# Nanobody candidates against Cytotoxin (Candidatus Omnitrophota)

The target is Cytotoxin from an unclassified Candidatus Omnitrophota.

Target, possibly one domain of the full protein, numbered along the chain: MRVFYFNSFLRVFKKFSCQQQAQINSAVAGFISCLENKTPASSGIGLKKLTSQLWEIRIGIDLRVVFSIDQDALNLVFIGNHDEIRKYLKHNNR

Starting design, a nanobody (VHH), also numbered sequentially rather than by an antibody scheme: DVQLQESGGGLVQAGGSLRLSCAASGSISDILFMGWWRQAPGKEREFVARIFPNGWERLADSVKGRFTISIDSAENTLALQMNRLKPEDTAVYYCFALGDGFYWGQGTQVTVSS

The predicted pose of the binder on its target:
């Protein structure tokens, strides 16, 4: 599976500390492993459909990633808390 | 809620073929992808194949070239064509859908005799 990072994701991601970036990267890798057939999630995956094309996945207590899947590509669109994602969607997906 | 019902399992000799079907009903517009998993006695459930509504597919390395996955969007039916079956393919095959949660069928037994 190929992974693409949108500028909207990277701008927020770059503001996290190195330790937080490593934790985010680890959580994203775990989600990719789930999508690539390693296991069905044995725990709640925190997956939610947001629009016809966008989904969110919980990766921390108050942290979520907005993504889309297009063919064999995972697009990482945005990262934030619940309120930040709600604002992002209102501004960018009308 | 999504409901999944498998069919097409059975007993077949090694080298033979089977076609599994899975009918999906309920809140199917919210499905991210569908697929097949299998579980042999005493083993963990393992991935077999998945497909997205746009036709993008992935198969496990152990079945690649032997199995084909397809979806009929008009009938909301997932299929798994299994060719050149081996005794190690013996398992209960589960239809699977990922949406706002994980949805599993009840399973269909596939037994491949040597």

All structures here are computed models, and every verdict on binding comes from calculated interface scores, not from an experiment.

1. The first candidate carries D30Y/W56K, one replacement in CDR1 and one in CDR2, and it is disfavored by the calculation. In the template, D30 forms a salt bridge with target K49, while W56 lies against target I69, Q71 and D72. The model places neither new side chain with confidence. Tyrosine has no negative charge to offer K49, which may account for part of the drop, but the two replacements are not separated. The starting design remains the template.

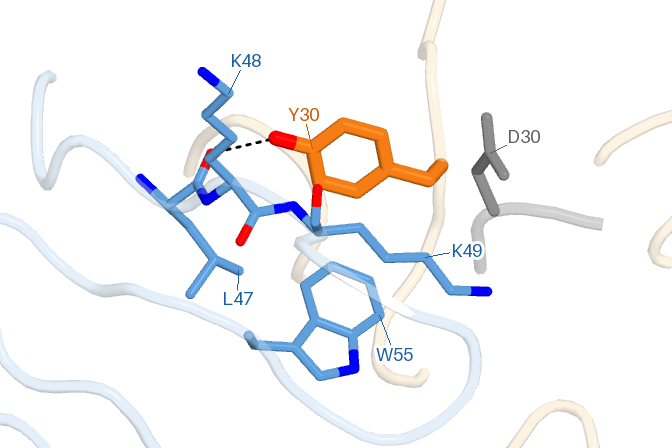
Close-up of D30Y with target residues L47, K48, K49 and W55; the old side chain is gray, the new one orange and the target blue. Only one of the repeated predictions is pictured each time, with dashes for its possible hydrogen bonds; the discussion ignores those that don't recur across predictions.

2. R50Y/W56H changes two CDR2 positions, and predicted affinity decreases. R50 starts with a side-chain hydrogen bond to the backbone of target L35, and W56 covers I69, Q71 and D72. Neither Y50 nor H56 settles into a reliable position. Tyrosine lacks arginine's positive charge, a plausible loss beside an acidic residue such as D72, though the share of each replacement is unknown. The template is unchanged.

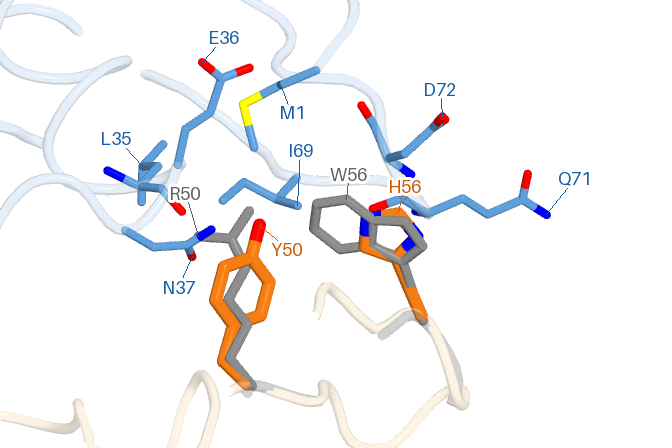
Close-up of W56H and R50Y, laid onto the earlier design's pose, with target residues M1, L35, E36, N37, I69, Q71 and D72.

3. W56N/D100V pairs a CDR2 replacement with one in CDR3. It is expected to hurt binding. W56 again gives up its place against I69, Q71 and D72; D100 makes only slight contact with target L47 and W55. The model is unsure where N56 and V100 go. Valine removes a negative charge from a loop that lies near the lysines K48 and K49, which may matter, but the pair cannot be untangled. The template stays.

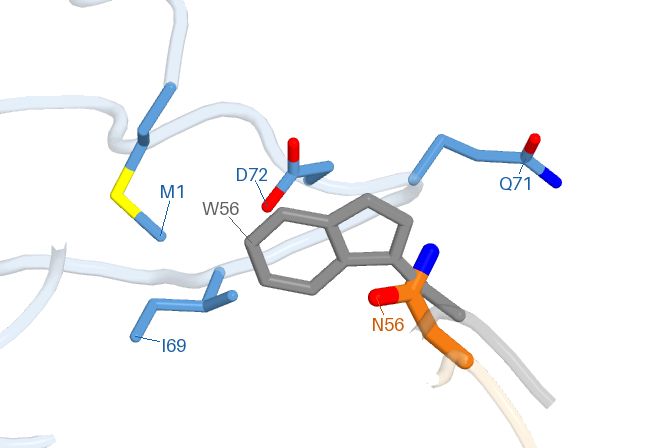
Close-up of W56N with target residues M1, I69, Q71 and D72.

4. With F33M/F52L, in CDR1 and CDR2, predicted affinity increases. F33 rests on target L35; M33 has only light contact with C34, L35 and N37. At position 52, leucine keeps phenylalanine's contact with I69. Both positions stay nonpolar, which suits these neighbors, but the listed contacts do not explain why the pair scores higher. Both replacements are carried forward in the new template.

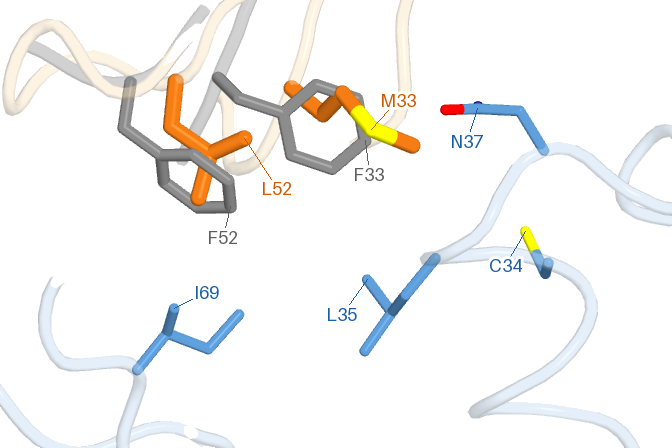
Close-up of F33M and F52L with target residues C34, L35, N37 and I69.

5. D30P/L32V changes two CDR1 residues and is strongly disfavored by the calculation. D30 holds its salt bridge to K49, and L32 sits against target L47, W55 and F67. The modelled positions of P30 and V32 are both uncertain. Proline cannot supply the charge that pairs with K49, and valine is smaller than leucine in a nonpolar pocket; either could contribute to the large drop. The template is kept.

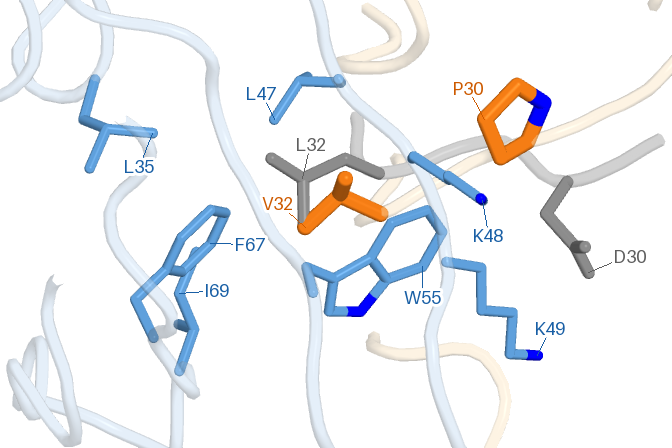
Close-up of L32V and D30P with target residues L35, L47, K48, K49, W55, F67 and I69.

6. R50T/D100F, in CDR2 and CDR3, has a much lower predicted affinity than the template. R50 is now modelled with a hydrogen bond to target N37, and D100 grazes I45 and L47. No dependable placement emerges for T50 or F100. Both replacements remove a charge, the positive one at 50 and the negative one at 100, so either loss may be involved. Neither is carried forward.

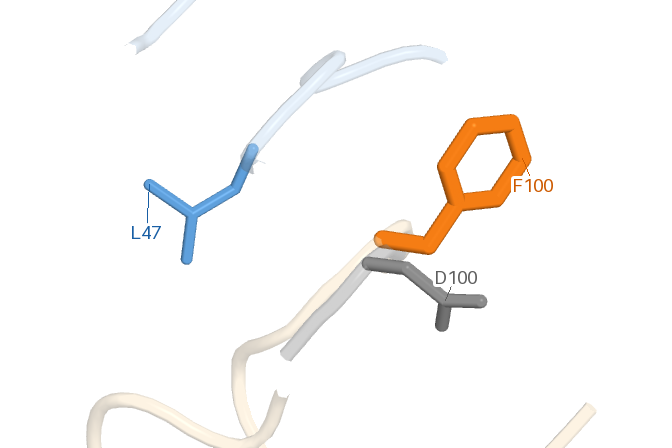
Close-up of D100F with target residue L47.

7. D100E/F102E places two glutamates in CDR3, and the calculation favors it. D100 had little contact, whereas E100 lies along target K48 and hydrogen-bonds through its side chain to the backbone of K49. E102 keeps the contact with A41 that F102 had. In CDR2, N54 gains a hydrogen bond to the backbone of D70, while W56 loses contact with I69 and Q71. A longer acidic side chain near K48 is a likely benefit at position 100, though F102E was not tested alone. Both glutamates enter the template.

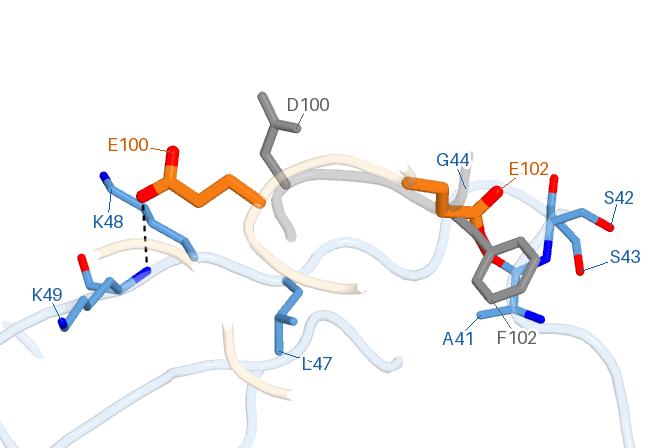
Close-up of F102E and D100E with target residues A41, S42, S43, G44, L47, K48 and K49.

8. M33I/F96Y/E102H spans CDR1 and CDR3; predicted affinity is lower. I33 still meets L35, Y96 exchanges a faint touch on N37 for one on A41, and H102 contacts A41 and S42 and hydrogen-bonds to the backbone of S42. Those local contacts look no poorer. Elsewhere, however, S29 loses its backbone hydrogen bond to K49, and N54 loses its bond to the D70 backbone. These distant losses may explain the result, but do not show which replacement causes it. The template stands.

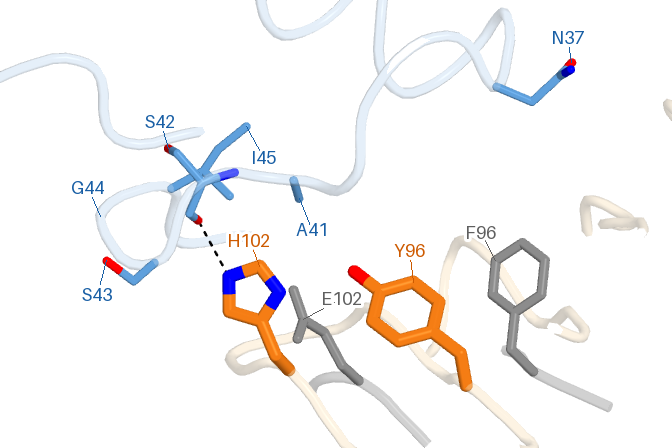
Close-up of E102H and F96Y with target residues N37, A41, S42, S43, G44 and I45.

9. P53L/N54S/W56A rewrites part of CDR2, and it is expected to help. P53 touches I69, while L53 moves to W55. N54 bonds to the D70 backbone; S54 bonds to that of Q71 instead. W56 lies on target M1, R2, D72 and A73, and the much smaller A56 rests on Q71 and D72. R50 also gains a salt bridge with D72. That charge pairing may support the gain, which belongs to the set rather than to any one replacement. All three are carried forward.

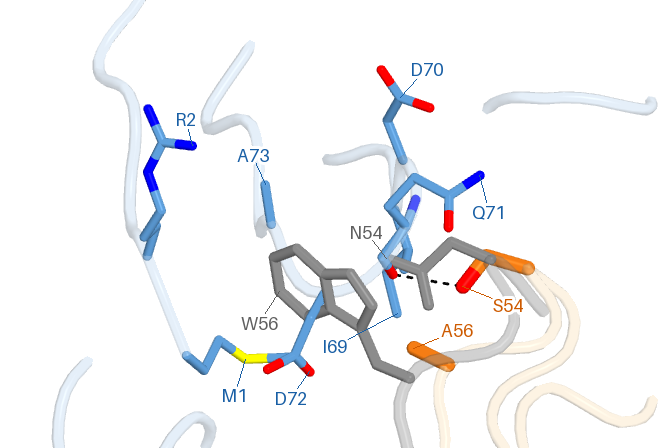
Close-up of N54S and W56A with target residues M1, R2, I69, D70, Q71, D72 and A73.

10. R50Q/L52E, both in CDR2, brings a large fall in predicted affinity. Q50 keeps the hydrogen bond to the L35 backbone and adds one to N37, but cannot form arginine's salt bridge with D72. E52 still touches I69 and bonds to the backbone of Q71 and D72, yet it brings a negative charge close to acidic D72. Like charges repel, so this crowding probably contributes. The template is retained.

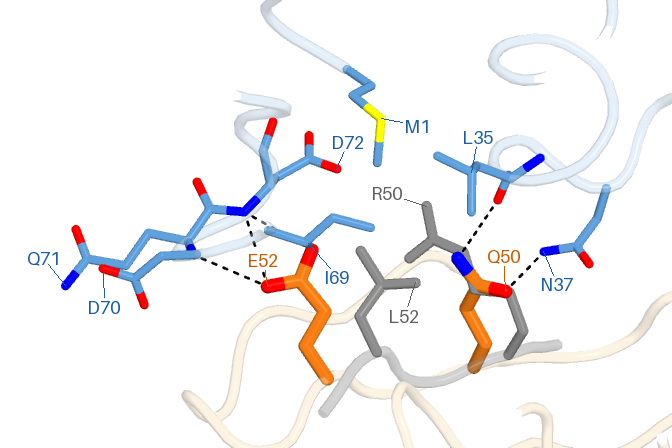
Close-up of L52E and R50Q with target residues M1, L35, N37, I69, D70, Q71 and D72.

11. For I31M/E57T, in CDR1 and CDR2, predicted affinity is higher. Position 31 has only a light touch on W55 before and after, and position 57 has no steady contact with the target in either form. The neighboring D30 regains its salt bridge with K49, and L32 adds contact with L35. The direct contacts of the replaced residues do not explain the improvement. M31 and T57 join the template.

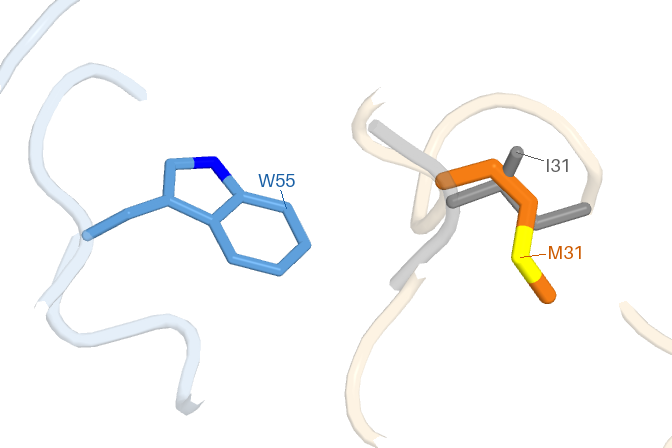
Close-up of I31M with target residue W55.

12. R50F/S54P/G99E covers two CDR2 positions and one in CDR3. The calculation disfavors it by a wide margin. F50 lies against L35 but loses the hydrogen bond to its backbone and the salt bridge with D72. P54 only brushes I69, and E99, like G99, has marginal contact with L47 and W55. Proline's side chain cannot make the hydrogen bond that S54 makes to Q71, one probable cost among several. The template does not change.

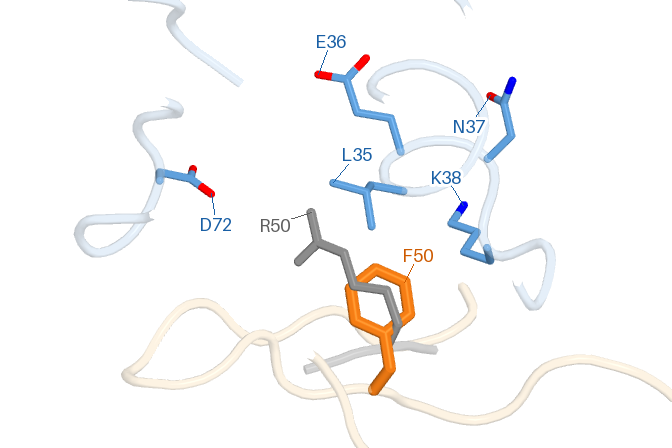
Close-up of R50F with target residues L35, E36, N37, K38 and D72.

13. D30L/G99H, in CDR1 and CDR3, is expected to hurt. L30 swaps the salt bridge with K49 for a slight touch on W55. H99 gains fuller contact with W55, and E100 adds contact with L47, but M33 loses C34 and L32 loses L35. An uncharged leucine cannot pair with the lysine, and the added aromatic contact evidently does not make up for the combined changes. The template is kept.

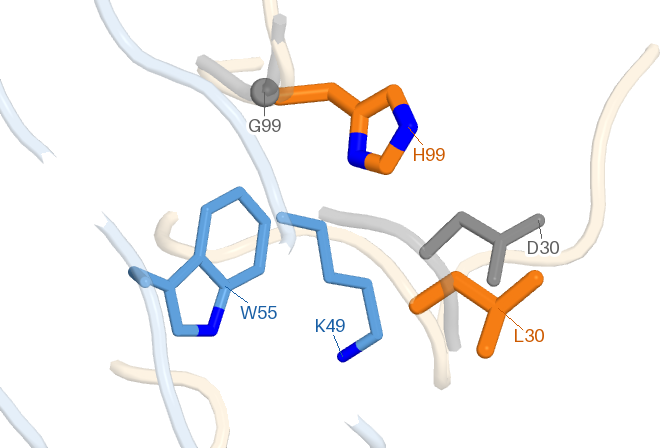
Close-up of G99H and D30L with target residues K49 and W55.

14. R50S/G99L, in CDR2 and CDR3, leaves predicted affinity about level with the template. S50 gives up the bond to the L35 backbone and the salt bridge with D72, keeping a hydrogen bond to N37. L99 gains contact with W55, and R58 now forms salt bridges with target E36 and D72. The new charge pairs may offset the one lost at position 50. With no clear gain, the pair is not carried forward.

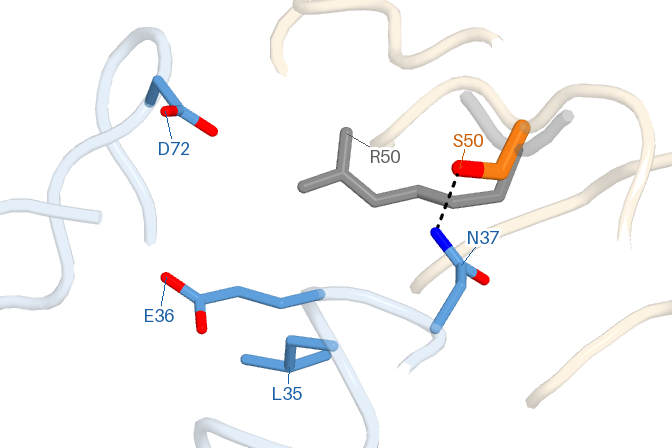
Close-up of R50S with target residues L35, E36, N37 and D72.

15. M33I/L98G/E100M alters CDR1 once and CDR3 twice, and predicted affinity decreases sharply. I33 keeps L35 but loses C34. G98, without a side chain, no longer covers L47. M100 loses the hydrogen bond to the K49 backbone and has only faint contact with L47, K48 and K49. Removing both a nonpolar side chain and an acidic one plausibly weakens this edge, though their shares are unresolved. The template remains.

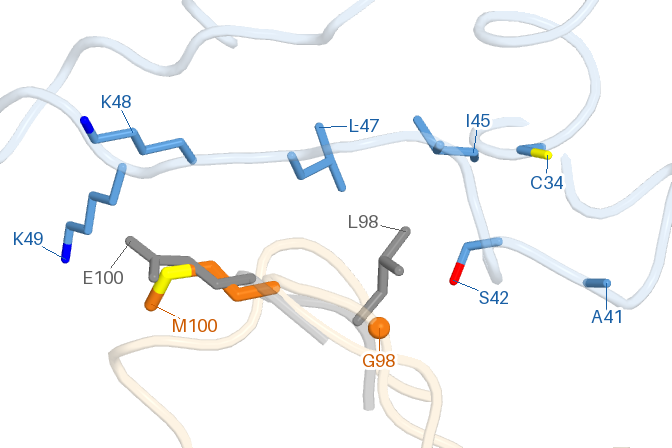
Close-up of E100M and L98G with target residues C34, A41, S42, I45, L47, K48 and K49.

16. L32I/M33N/E100D, again in CDR1 and CDR3, is heavily disfavored by the calculation. I32 holds L35, W55, F67 and I69 but loses F31 and L47. N33 barely reaches L35, and D100 no longer contacts K48 or bonds to K49. Asparagine is polar where methionine met nonpolar C34 and L35, and aspartate is shorter than glutamate; both may count. None of the three is adopted.

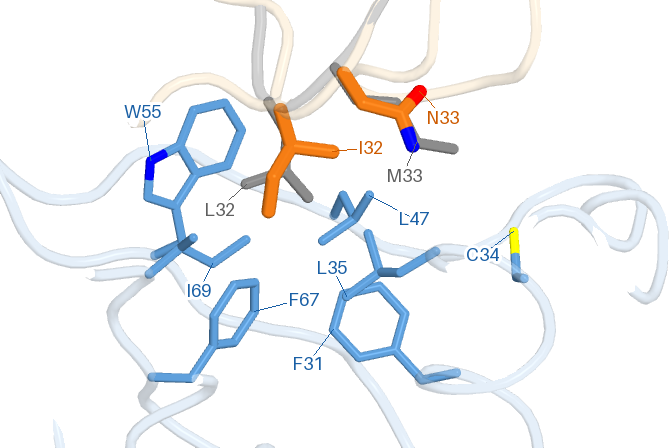
Close-up of L32I and M33N with target residues F31, C34, L35, L47, W55, F67 and I69.

17. S29D/M31F changes two CDR1 residues, and predicted affinity is essentially unchanged. D29 loses the backbone hydrogen bond that S29 makes to K49 and now only grazes that lysine. F31 touches W55 as lightly as M31 does. Aspartate's negative charge near K49 may compensate for the lost bond, but the contacts do not settle it. The template is not replaced.

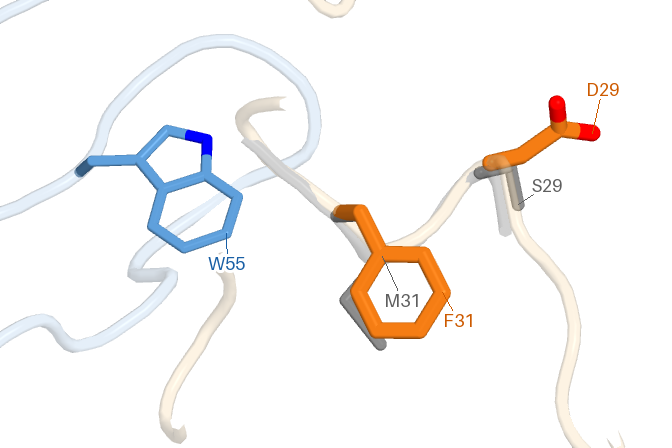
Close-up of S29D and M31F with target residue W55.

The best design overall is therefore the template set by candidate 11, with F33M, F52L, D100E, F102E, P53L, N54S, W56A, I31M and E57T relative to the start. Its predicted affinity is far higher than the starting design's, and its modelled interface is confident.

Final design: DVQLQESGGGLVQAGGSLRLSCAASGSISDMLMMGWWRQAPGKEREFVARILLSGATRLADSVKGRFTISIDSAENTLALQMNRLKPEDTAVYYCFALGEGEYWGQGTQVTVSS

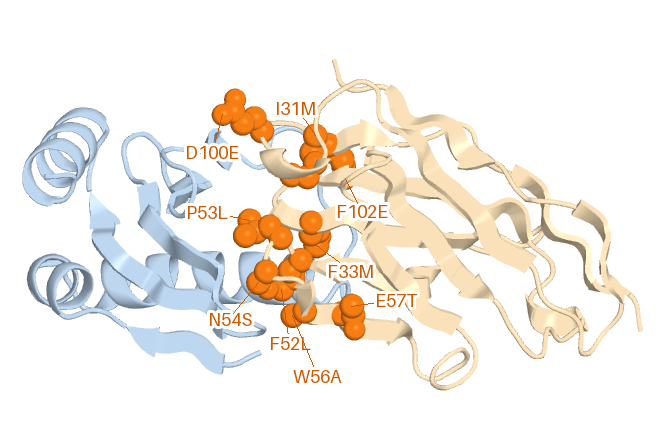
The whole final complex, with the target pale blue, the binder pale orange and the side chains that differ from the start shown as orange spheres.

What this target wants from a binder, as far as the predictions show: nonpolar side chains over its greasy center, and acidic ones beside its lysines. L32 is the broadest nonpolar contact, reaching F31, L35, L47, W55, F67 and I69; valine and isoleucine there appear only in strongly disfavored sets. M33 covers C34 and L35, L52 covers I69, and L98 covers L47. The predictions favor keeping these nonpolar and avoiding a negative charge at 52, near D72.

Acidic residues suit the lysine edge. D30 pairs with K49, and no replacement of it is favored. At position 100, glutamate beside K48 and K49 belongs to a favored pair, while aspartate, methionine, valine and phenylalanine occur only in disfavored sets.

R50 links L35, N37 and D72, but its need is less certain: most replacements accompany losses, yet serine with G99L holds level. At 54, a small side chain able to hydrogen-bond is favored over proline. At 56, bulk is not required, since alanine sits in a favored set while lysine, histidine and asparagine do not. Because every candidate combines replacements, these remain leanings, not isolated effects.